# Side-chain replacements in a minibinder against a DUF317 domain-containing protein

The target is a DUF317 domain-containing protein.

Target sequence: MDLESQLRLKQDVPEVGEFLSSISGSLVHRDTDSKGLYWAAIPSASSTSRPFIARIAWTAYPHAAPSVLFADEVGGATTDPESWPAAPGYRAPNDICKPFTAEGQALHSEWRTGPHAWRSAGNPFLHVVETICGDLARADGRRAA

Starting binder sequence: MSAAARMVRELIEVVREFVARGGPNKGYVTSPRFKRILRNLLRQVPDEEPEDKEFLRRAIRRR

Modelled complex:
């Protein structure tokens, strides 16, 4: 991860942490994580269910959308469909086919321009996390498996 | 210390670690692009932090 990406990402992370804290979640970056790798713990709408753990990996911030997968725990595997929400475009356990993910952008060359283009203005990390949280709320705690 | 000043201090630490690792190569850490990034950051360092200012000035002068 280049220096500009590291500096820009460092500037944006506090807002993301504050947002997640406001909904009883958290943003985690471990000392062993790569510079662009973050874990967002997001409470399930089902009060008896474990949180969703979004693995968010940036490679060029803010110029490229992040990889987003769902893990069984912070630092954990992303291969269990029970870790994933049952939501449109969330193709457990492989990828999230949405404009805010690197996987979605790679699958949809038509999204390079127009309303689905990746947008780097403001706090894109916050935008990604807010979008995920909205999708999870609409899924109402349902898991892909 | 203000939230803005704490943020600038954290950005300086990112640069210190990057320089300590040598960046991607020696050509980059002496490049005009790298030095432009450091000059932009230097303008944000409060006068109360002379060690951070001097670190950035030394890194900008490196050949």
């Amino acid at each position: 991860m280049d220096l500009e990406s590291q500096l820009r990402l460092k500037q944006d992370v506090p807002e993301v942490g504050e947002f997640l804290s406001s909904i009883s979640g958290s943003l985690v970056h471990r000392d062993t994580d790569s510079k662009g790798l973050y874990w967002a713990a997001i409470p399930s709408a089902s009060s008896t269910s474990r949180p969703f753990i979004a693995r968010i990996a940036w490679t060029a911030y803010p110029h490229a959308a992040p990889s987003v997968l769902f893990a069984d725990e912070v630092g954990g595997a992303t291969t269990d469909p029970e870790s994933w929400p049952a939501a449109p475009g969330y193709r457990a356990p492989n990828d999230i086919c949405k404009p805010f993910t690197a996987e979605g952008q790679a699958l949809h060359s038509e999204w390079r321009t127009g309303p689905h283009a990746w947008r780097s203005a403001g706090n894109p990390f916050l935008h990604v996390v807010e979008t995920i949280c909205g999708d999870l709320a609409r899924a109402d705690g349902r898991r892909a498996a | 210390m203000s939230a803005a000043a704490r943020m600038v201090r954290e950005l300086i630490e990112v640069v210190r670690e990057f320089v300590a690792r040598g960046g991607p190569n020696k050509g980059y850490v002496t490049s005009p692009r790298f030095k432009r990034i450091l000059r932009n950051l230097l303008r944000q360092v409060p006068d109360e932090e002379p060690e951070d200012k001097e670190f950035l000035r030394r890194a900008i002068r490196r050949r």

All structures and effects on binding described here are computed, not measured.

## Phenylalanine 18 to tyrosine

Phe18, in the binder's first helix, rests against target Leu3. What happens when it becomes tyrosine?

This variant comes out far behind the starting design in the prediction, with no reliable placement on the target. Tyrosine adds only a hydroxyl, which suggests that a polar group is unwelcome beside the leucine.

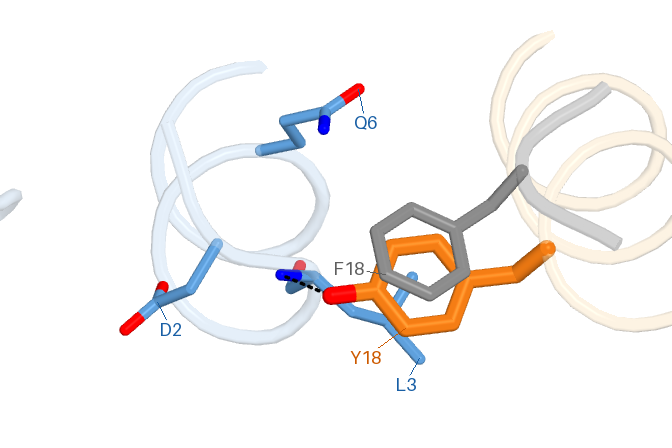
Phenylalanine 18 to tyrosine, with the old side chain gray, the new one orange, and target Asp2, Leu3 and Gln6 blue. Only one of the repeated predictions is pictured each time, with dashes for its possible hydrogen bonds; only those that persist from model to model count as bonds in the text.

## Methionine 7 to tyrosine

In the same binder helix, Met7 lies against target Lys10, Gln11 and Pro14. How does tyrosine compare?

The replacement is expected to hurt greatly. No dependable bound arrangement emerges, perhaps because a rigid ring cannot follow this surface as flexible methionine does.

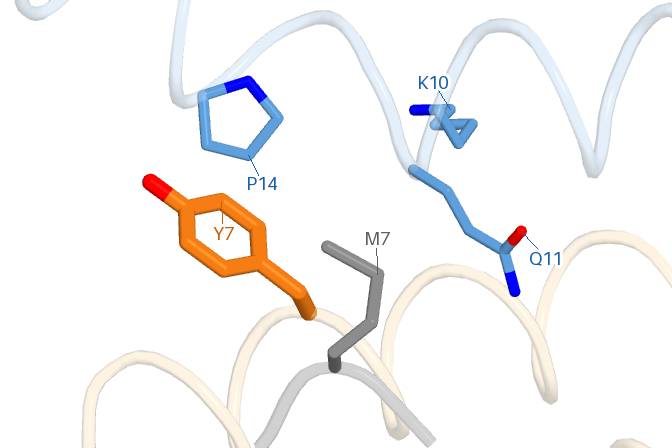
Methionine 7 to tyrosine, beside target Lys10, Gln11 and Pro14.

## Isoleucine 37 to tyrosine

Ile37, in the binder's second helix, touches target Glu4. What does tyrosine do here?

It puts the variant far behind the start in the prediction. The binder's position becomes uncertain, and a plausible cause is that the long ring crowds a space suited to a compact side chain.

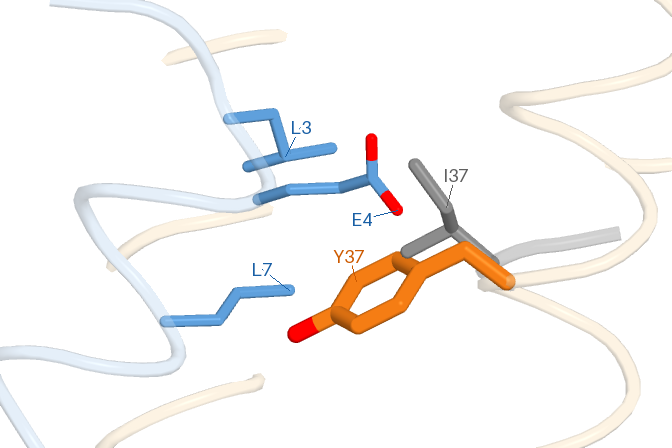
Isoleucine 37 to tyrosine, overlaid on the earlier design's pose, with target Leu3, Glu4 and Leu7.

## Tyrosine 28 to glutamine

The binder's loop residue Tyr28 just grazes target Leu3. What follows from replacing it with glutamine?

The prediction is essentially unchanged, so tyrosine stays. Gln28 makes no lasting contact with the target, suggesting that the ring's light touch contributes little.

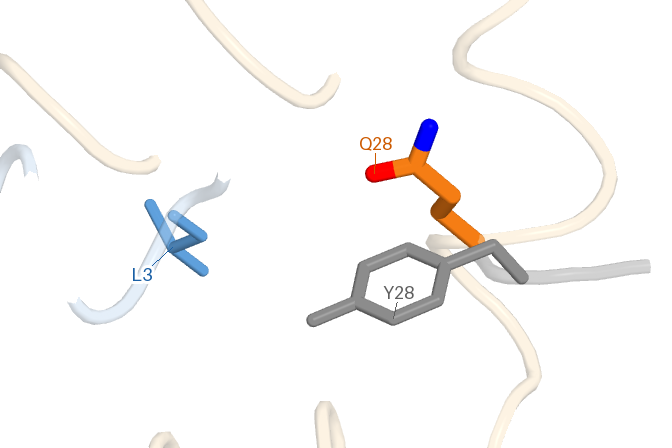
Tyrosine 28 to glutamine, near target Leu3.

## Leucine 11 to phenylalanine

Leu11, in the binder's first helix, nestles against target Leu7, Lys10 and Gln11. How does phenylalanine fare?

It is expected to hurt badly, and the complex cannot be modelled with confidence. Both residues are hydrophobic, so the likely problem is the ring's size or flat shape.

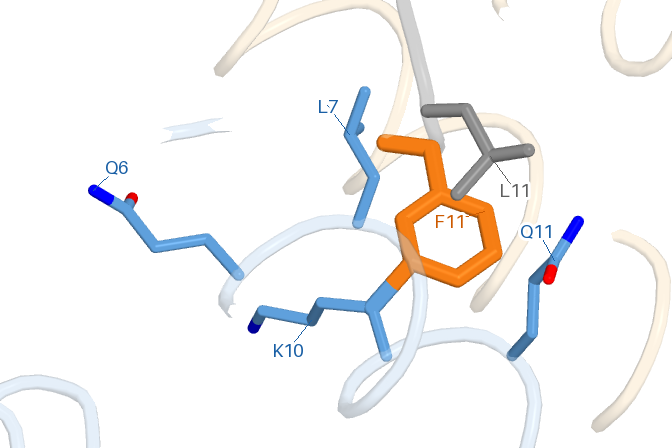
Leucine 11 to phenylalanine, with target Gln6, Leu7, Lys10 and Gln11.

## Phenylalanine 18 to valine

What if binder Phe18, which meets target Leu3, becomes valine?

In the prediction, this variant falls far behind the start and has no trustworthy bound position. Valine keeps the site nonpolar but is probably too short to cover the leucine.

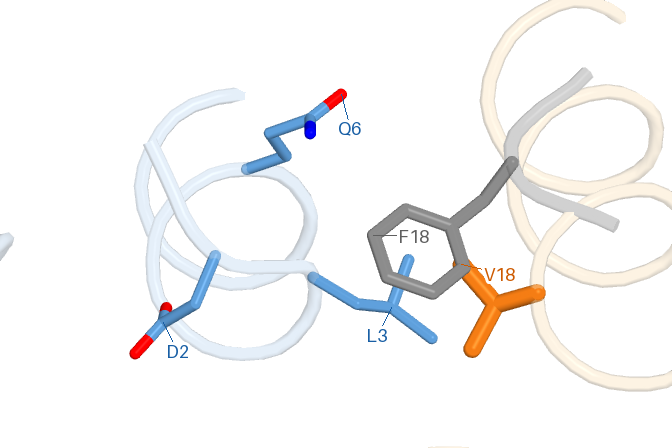
Phenylalanine 18 to valine, with target Asp2, Leu3 and Gln6.

## Leucine 11 to alanine

Binder Leu11 touches target Leu7, Lys10 and Gln11. What is the effect of alanine in its place?

Alanine is expected to hurt severely, leaving the binder's placement unresolved. Although it favors helices, its methyl group presumably cannot fill the space that leucine occupies.

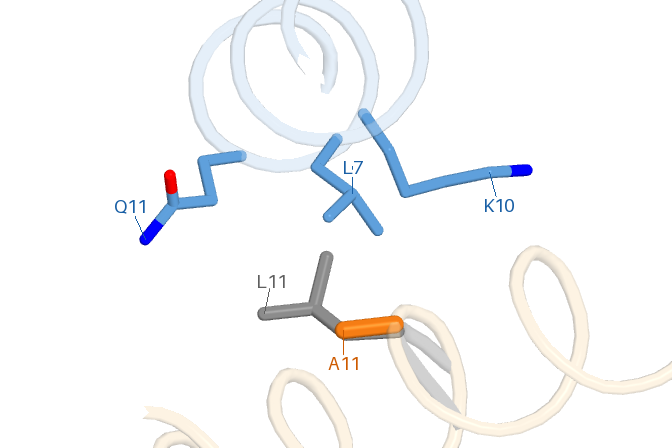
Leucine 11 to alanine, overlaid on the earlier design's pose, with target Leu7, Lys10 and Gln11.

## Isoleucine 12 to valine

Ile12 sits in the binder's first helix without consistently touching the target. How does valine compare?

Valine comes out ahead in the prediction, making this the best design so far and the basis for what follows. Val12 has no consistent target partner either, so the contacts do not explain the gain.

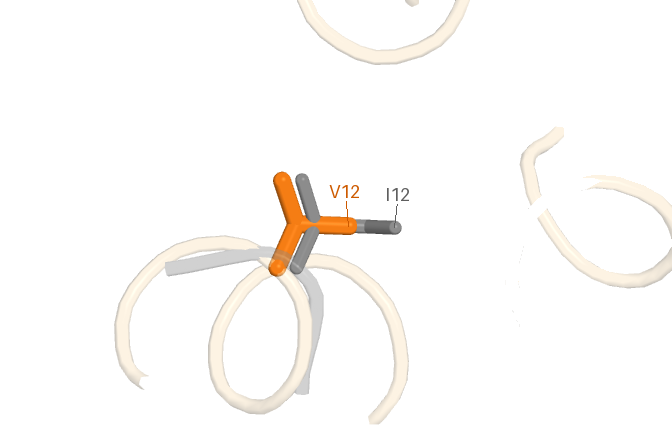
Isoleucine 12 to valine, with no target residue near enough to draw.

## Phenylalanine 18 to glutamine

With Val12 in the binder, what happens when glutamine replaces Phe18 next to target Leu3?

The variant lands far behind the best design so far in the prediction. No convincing complex forms, possibly because a polar amide is a poor substitute for a broad hydrophobic face.

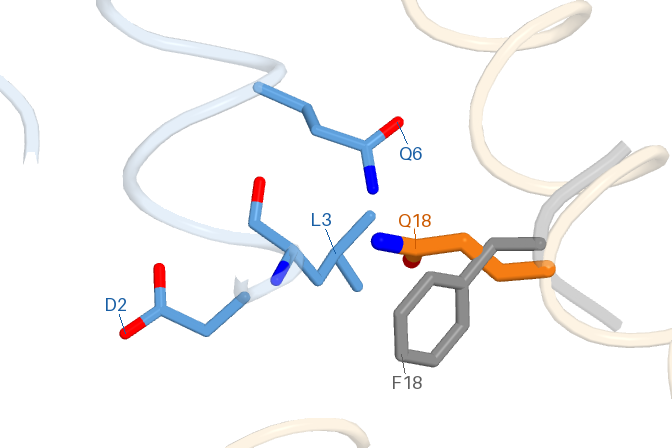
Phenylalanine 18 to glutamine, overlaid on the earlier design's pose, with target Asp2, Leu3 and Gln6.

## Leucine 11 to histidine

How does histidine fare in place of binder Leu11, against target Leu7, Lys10 and Gln11?

This replacement is expected to hurt a great deal, and its contacts cannot be assigned reliably. A flat, polar ring probably matches this patch less well than leucine's branched hydrocarbon.

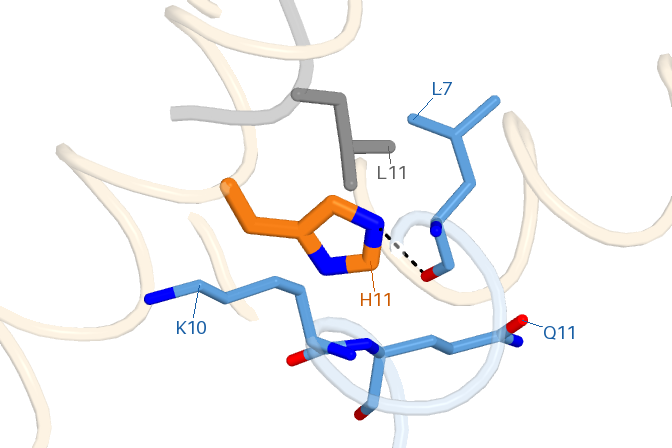
Leucine 11 to histidine, beside target Leu7, Lys10 and Gln11.

## Arginine 21 to glutamate

Arg21, in the binder's first helix, lies close to target Lys35. What does glutamate do there?

It is expected to help, and it joins Val12 in the best design so far. Glu21 only brushes Lys35 in this model, while binder Glu10 picks up contact with target Lys10. The likely benefit is electrostatic: a positive charge beside the positive lysine gives way to a negative one.

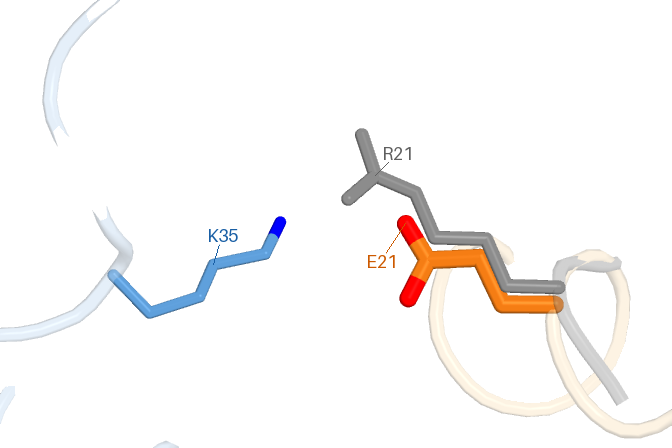
Arginine 21 to glutamate, near target Lys35.

## Phenylalanine 34 to tryptophan

From the binder's second helix, Phe34 presses against target Leu3. How does tryptophan compare?

The variant comes out behind the best design so far in the prediction. Trp34 still meets Leu3, so the contacts alone do not account for the loss; the larger ring may fit less comfortably.

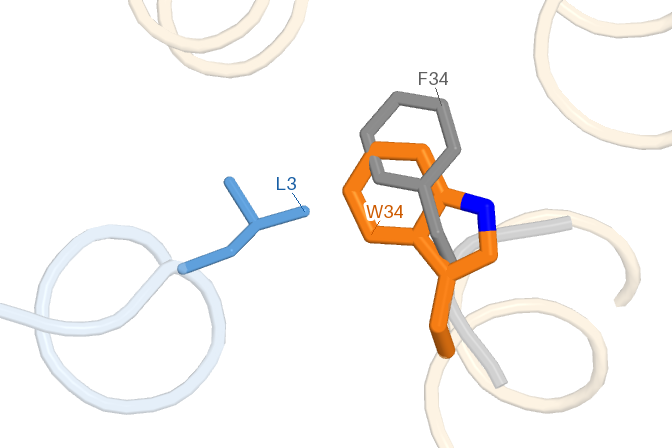
Phenylalanine 34 to tryptophan, beside target Leu3.

## Valine 29 to leucine

The binder's loop residue Val29 has no regular contact with the target. What happens when it becomes leucine?

Leucine comes out ahead in the prediction and is carried forward with Val12 and Glu21. Leu29 also lacks a regular target contact, leaving the gain unexplained, though an effect on the binder's own packing is possible.

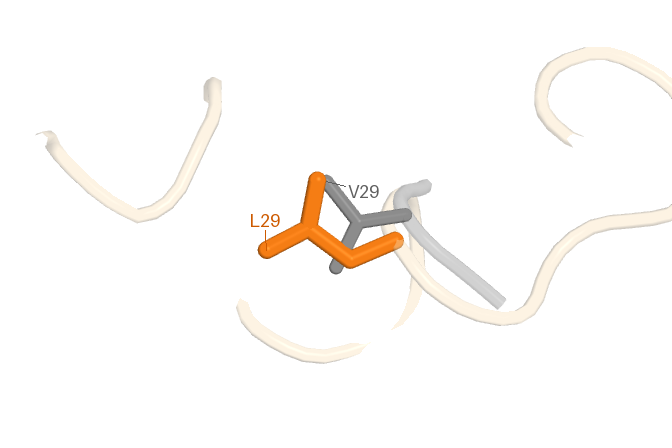
Valine 29 to leucine, with no target residue close enough to show.

## Leucine 11 to glutamate

Binder Leu11 still lies against target Leu7, Lys10 and Gln11. What is the effect of glutamate?

It is expected to hurt, so leucine stays. Glu11 keeps the contact with target Leu7 and forms a hydrogen bond to target Gln11, but no longer rests against Lys10. That bond probably fails to repay the lost nonpolar packing and the cost of partly burying a charge.

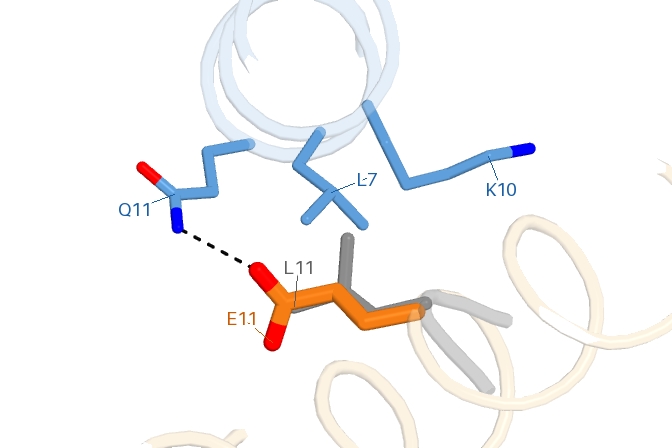
Leucine 11 to glutamate, with target Leu7, Lys10 and Gln11.

## Glutamate 17 to aspartate

Glu17, in the binder's first helix, forms a salt bridge with target Lys35. How does aspartate fare?

The two come out about level in the prediction, and glutamate is retained. The shorter Asp17 loses the bridge and finds no other lasting target contact. The bridge therefore seems dispensable here, perhaps because binder Glu21 also offers negative charge near Lys35.

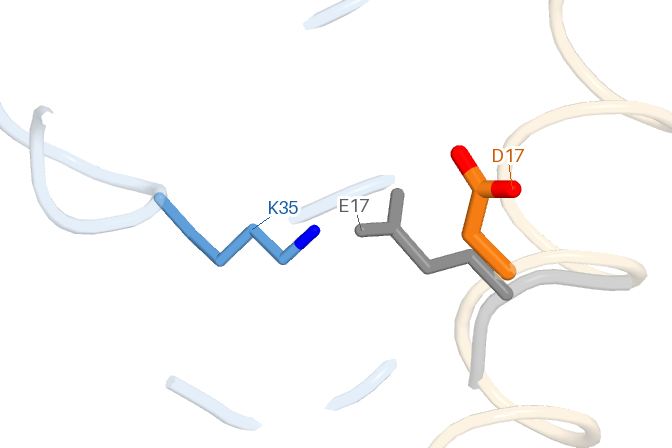
Glutamate 17 to aspartate, near target Lys35.

## Phenylalanine 34 to histidine

What if histidine takes over from binder Phe34 against target Leu3?

The prediction puts this variant behind the best design so far. His34 still touches Leu3, but binder Ile37 loses its own contact with that leucine. Taken with the tryptophan result, this suggests that phenylalanine's size and nonpolar character best suit the cluster.

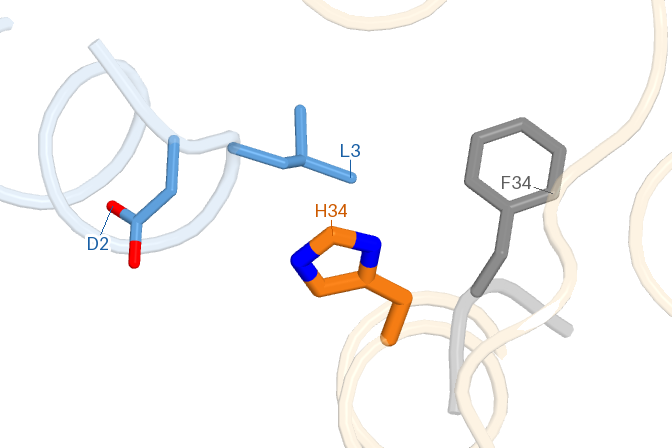
Phenylalanine 34 to histidine, with target Asp2 and Leu3.

## Phenylalanine 18 to aspartate

Binder Phe18 also adjoins target Leu3. What follows from replacing it with aspartate?

Aspartate is expected to hurt greatly. Asp18 remains in contact with Leu3, but a short, charged side chain probably cannot supply the ring's hydrophobic cover.

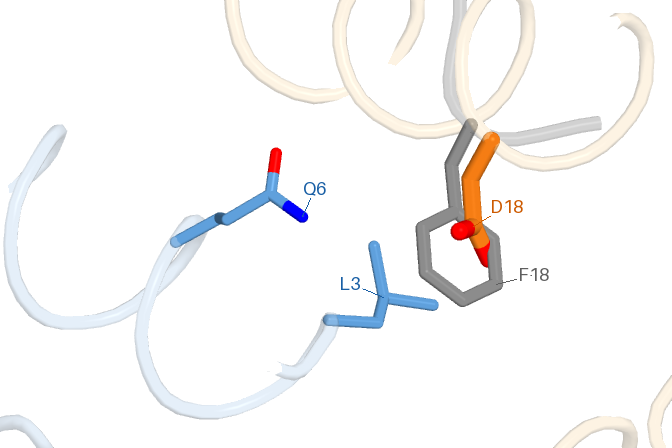
Phenylalanine 18 to aspartate, with target Leu3 and Gln6.

## The resulting design

The best design overall combines isoleucine 12 to valine, arginine 21 to glutamate and valine 29 to leucine. It comes out far ahead of the start in the prediction, with a confidently modelled interface.

Final binder sequence: MSAAARMVRELVEVVREFVAEGGPNKGYLTSPRFKRILRNLLRQVPDEEPEDKEFLRRAIRRR

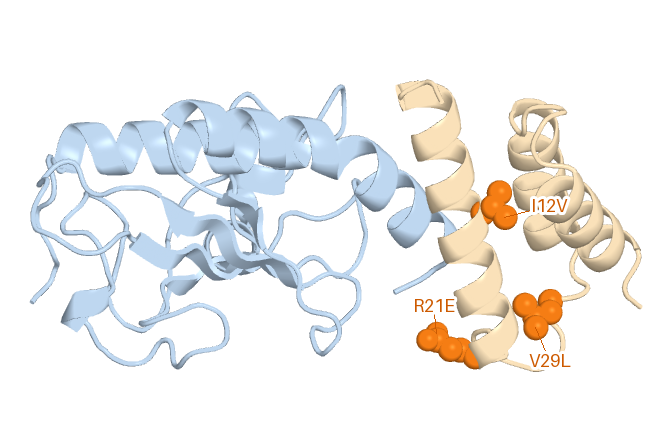
The whole final complex, with the target pale blue, the binder pale orange and side chains that differ from the start as orange spheres.

## What this target wants from a binder

The predictions favor closely fitted hydrophobic side chains along the target's helical surface from Leu3 to Pro14. Around target Leu3, they prefer phenylalanine at binder positions 18 and 34, along with Ile37. Further along, binder Leu11 meets target Leu7, Lys10 and Gln11, and binder Met7 extends the contact to target Pro14. Binder Glu10 and Val14 also touch this surface, and binder Arg33 forms a salt bridge with target Glu4, but no variant tests them.

Near the target's loop residue Lys35, the predictions favor negative charge. Binder Glu17 and Glu21 both form salt bridges with it in the final model, although aspartate serves about equally at position 17. Away from direct contact, binder Val12 and Leu29 are preferred for reasons that remain unclear.

In the binder, the predictions argue against tyrosine at positions 7 and 37, arginine at 21, and larger, smaller or more polar substitutes at 11, 18 and 34. Touching the same target residue is not enough to preserve predicted binding; shape and chemistry appear to matter as well.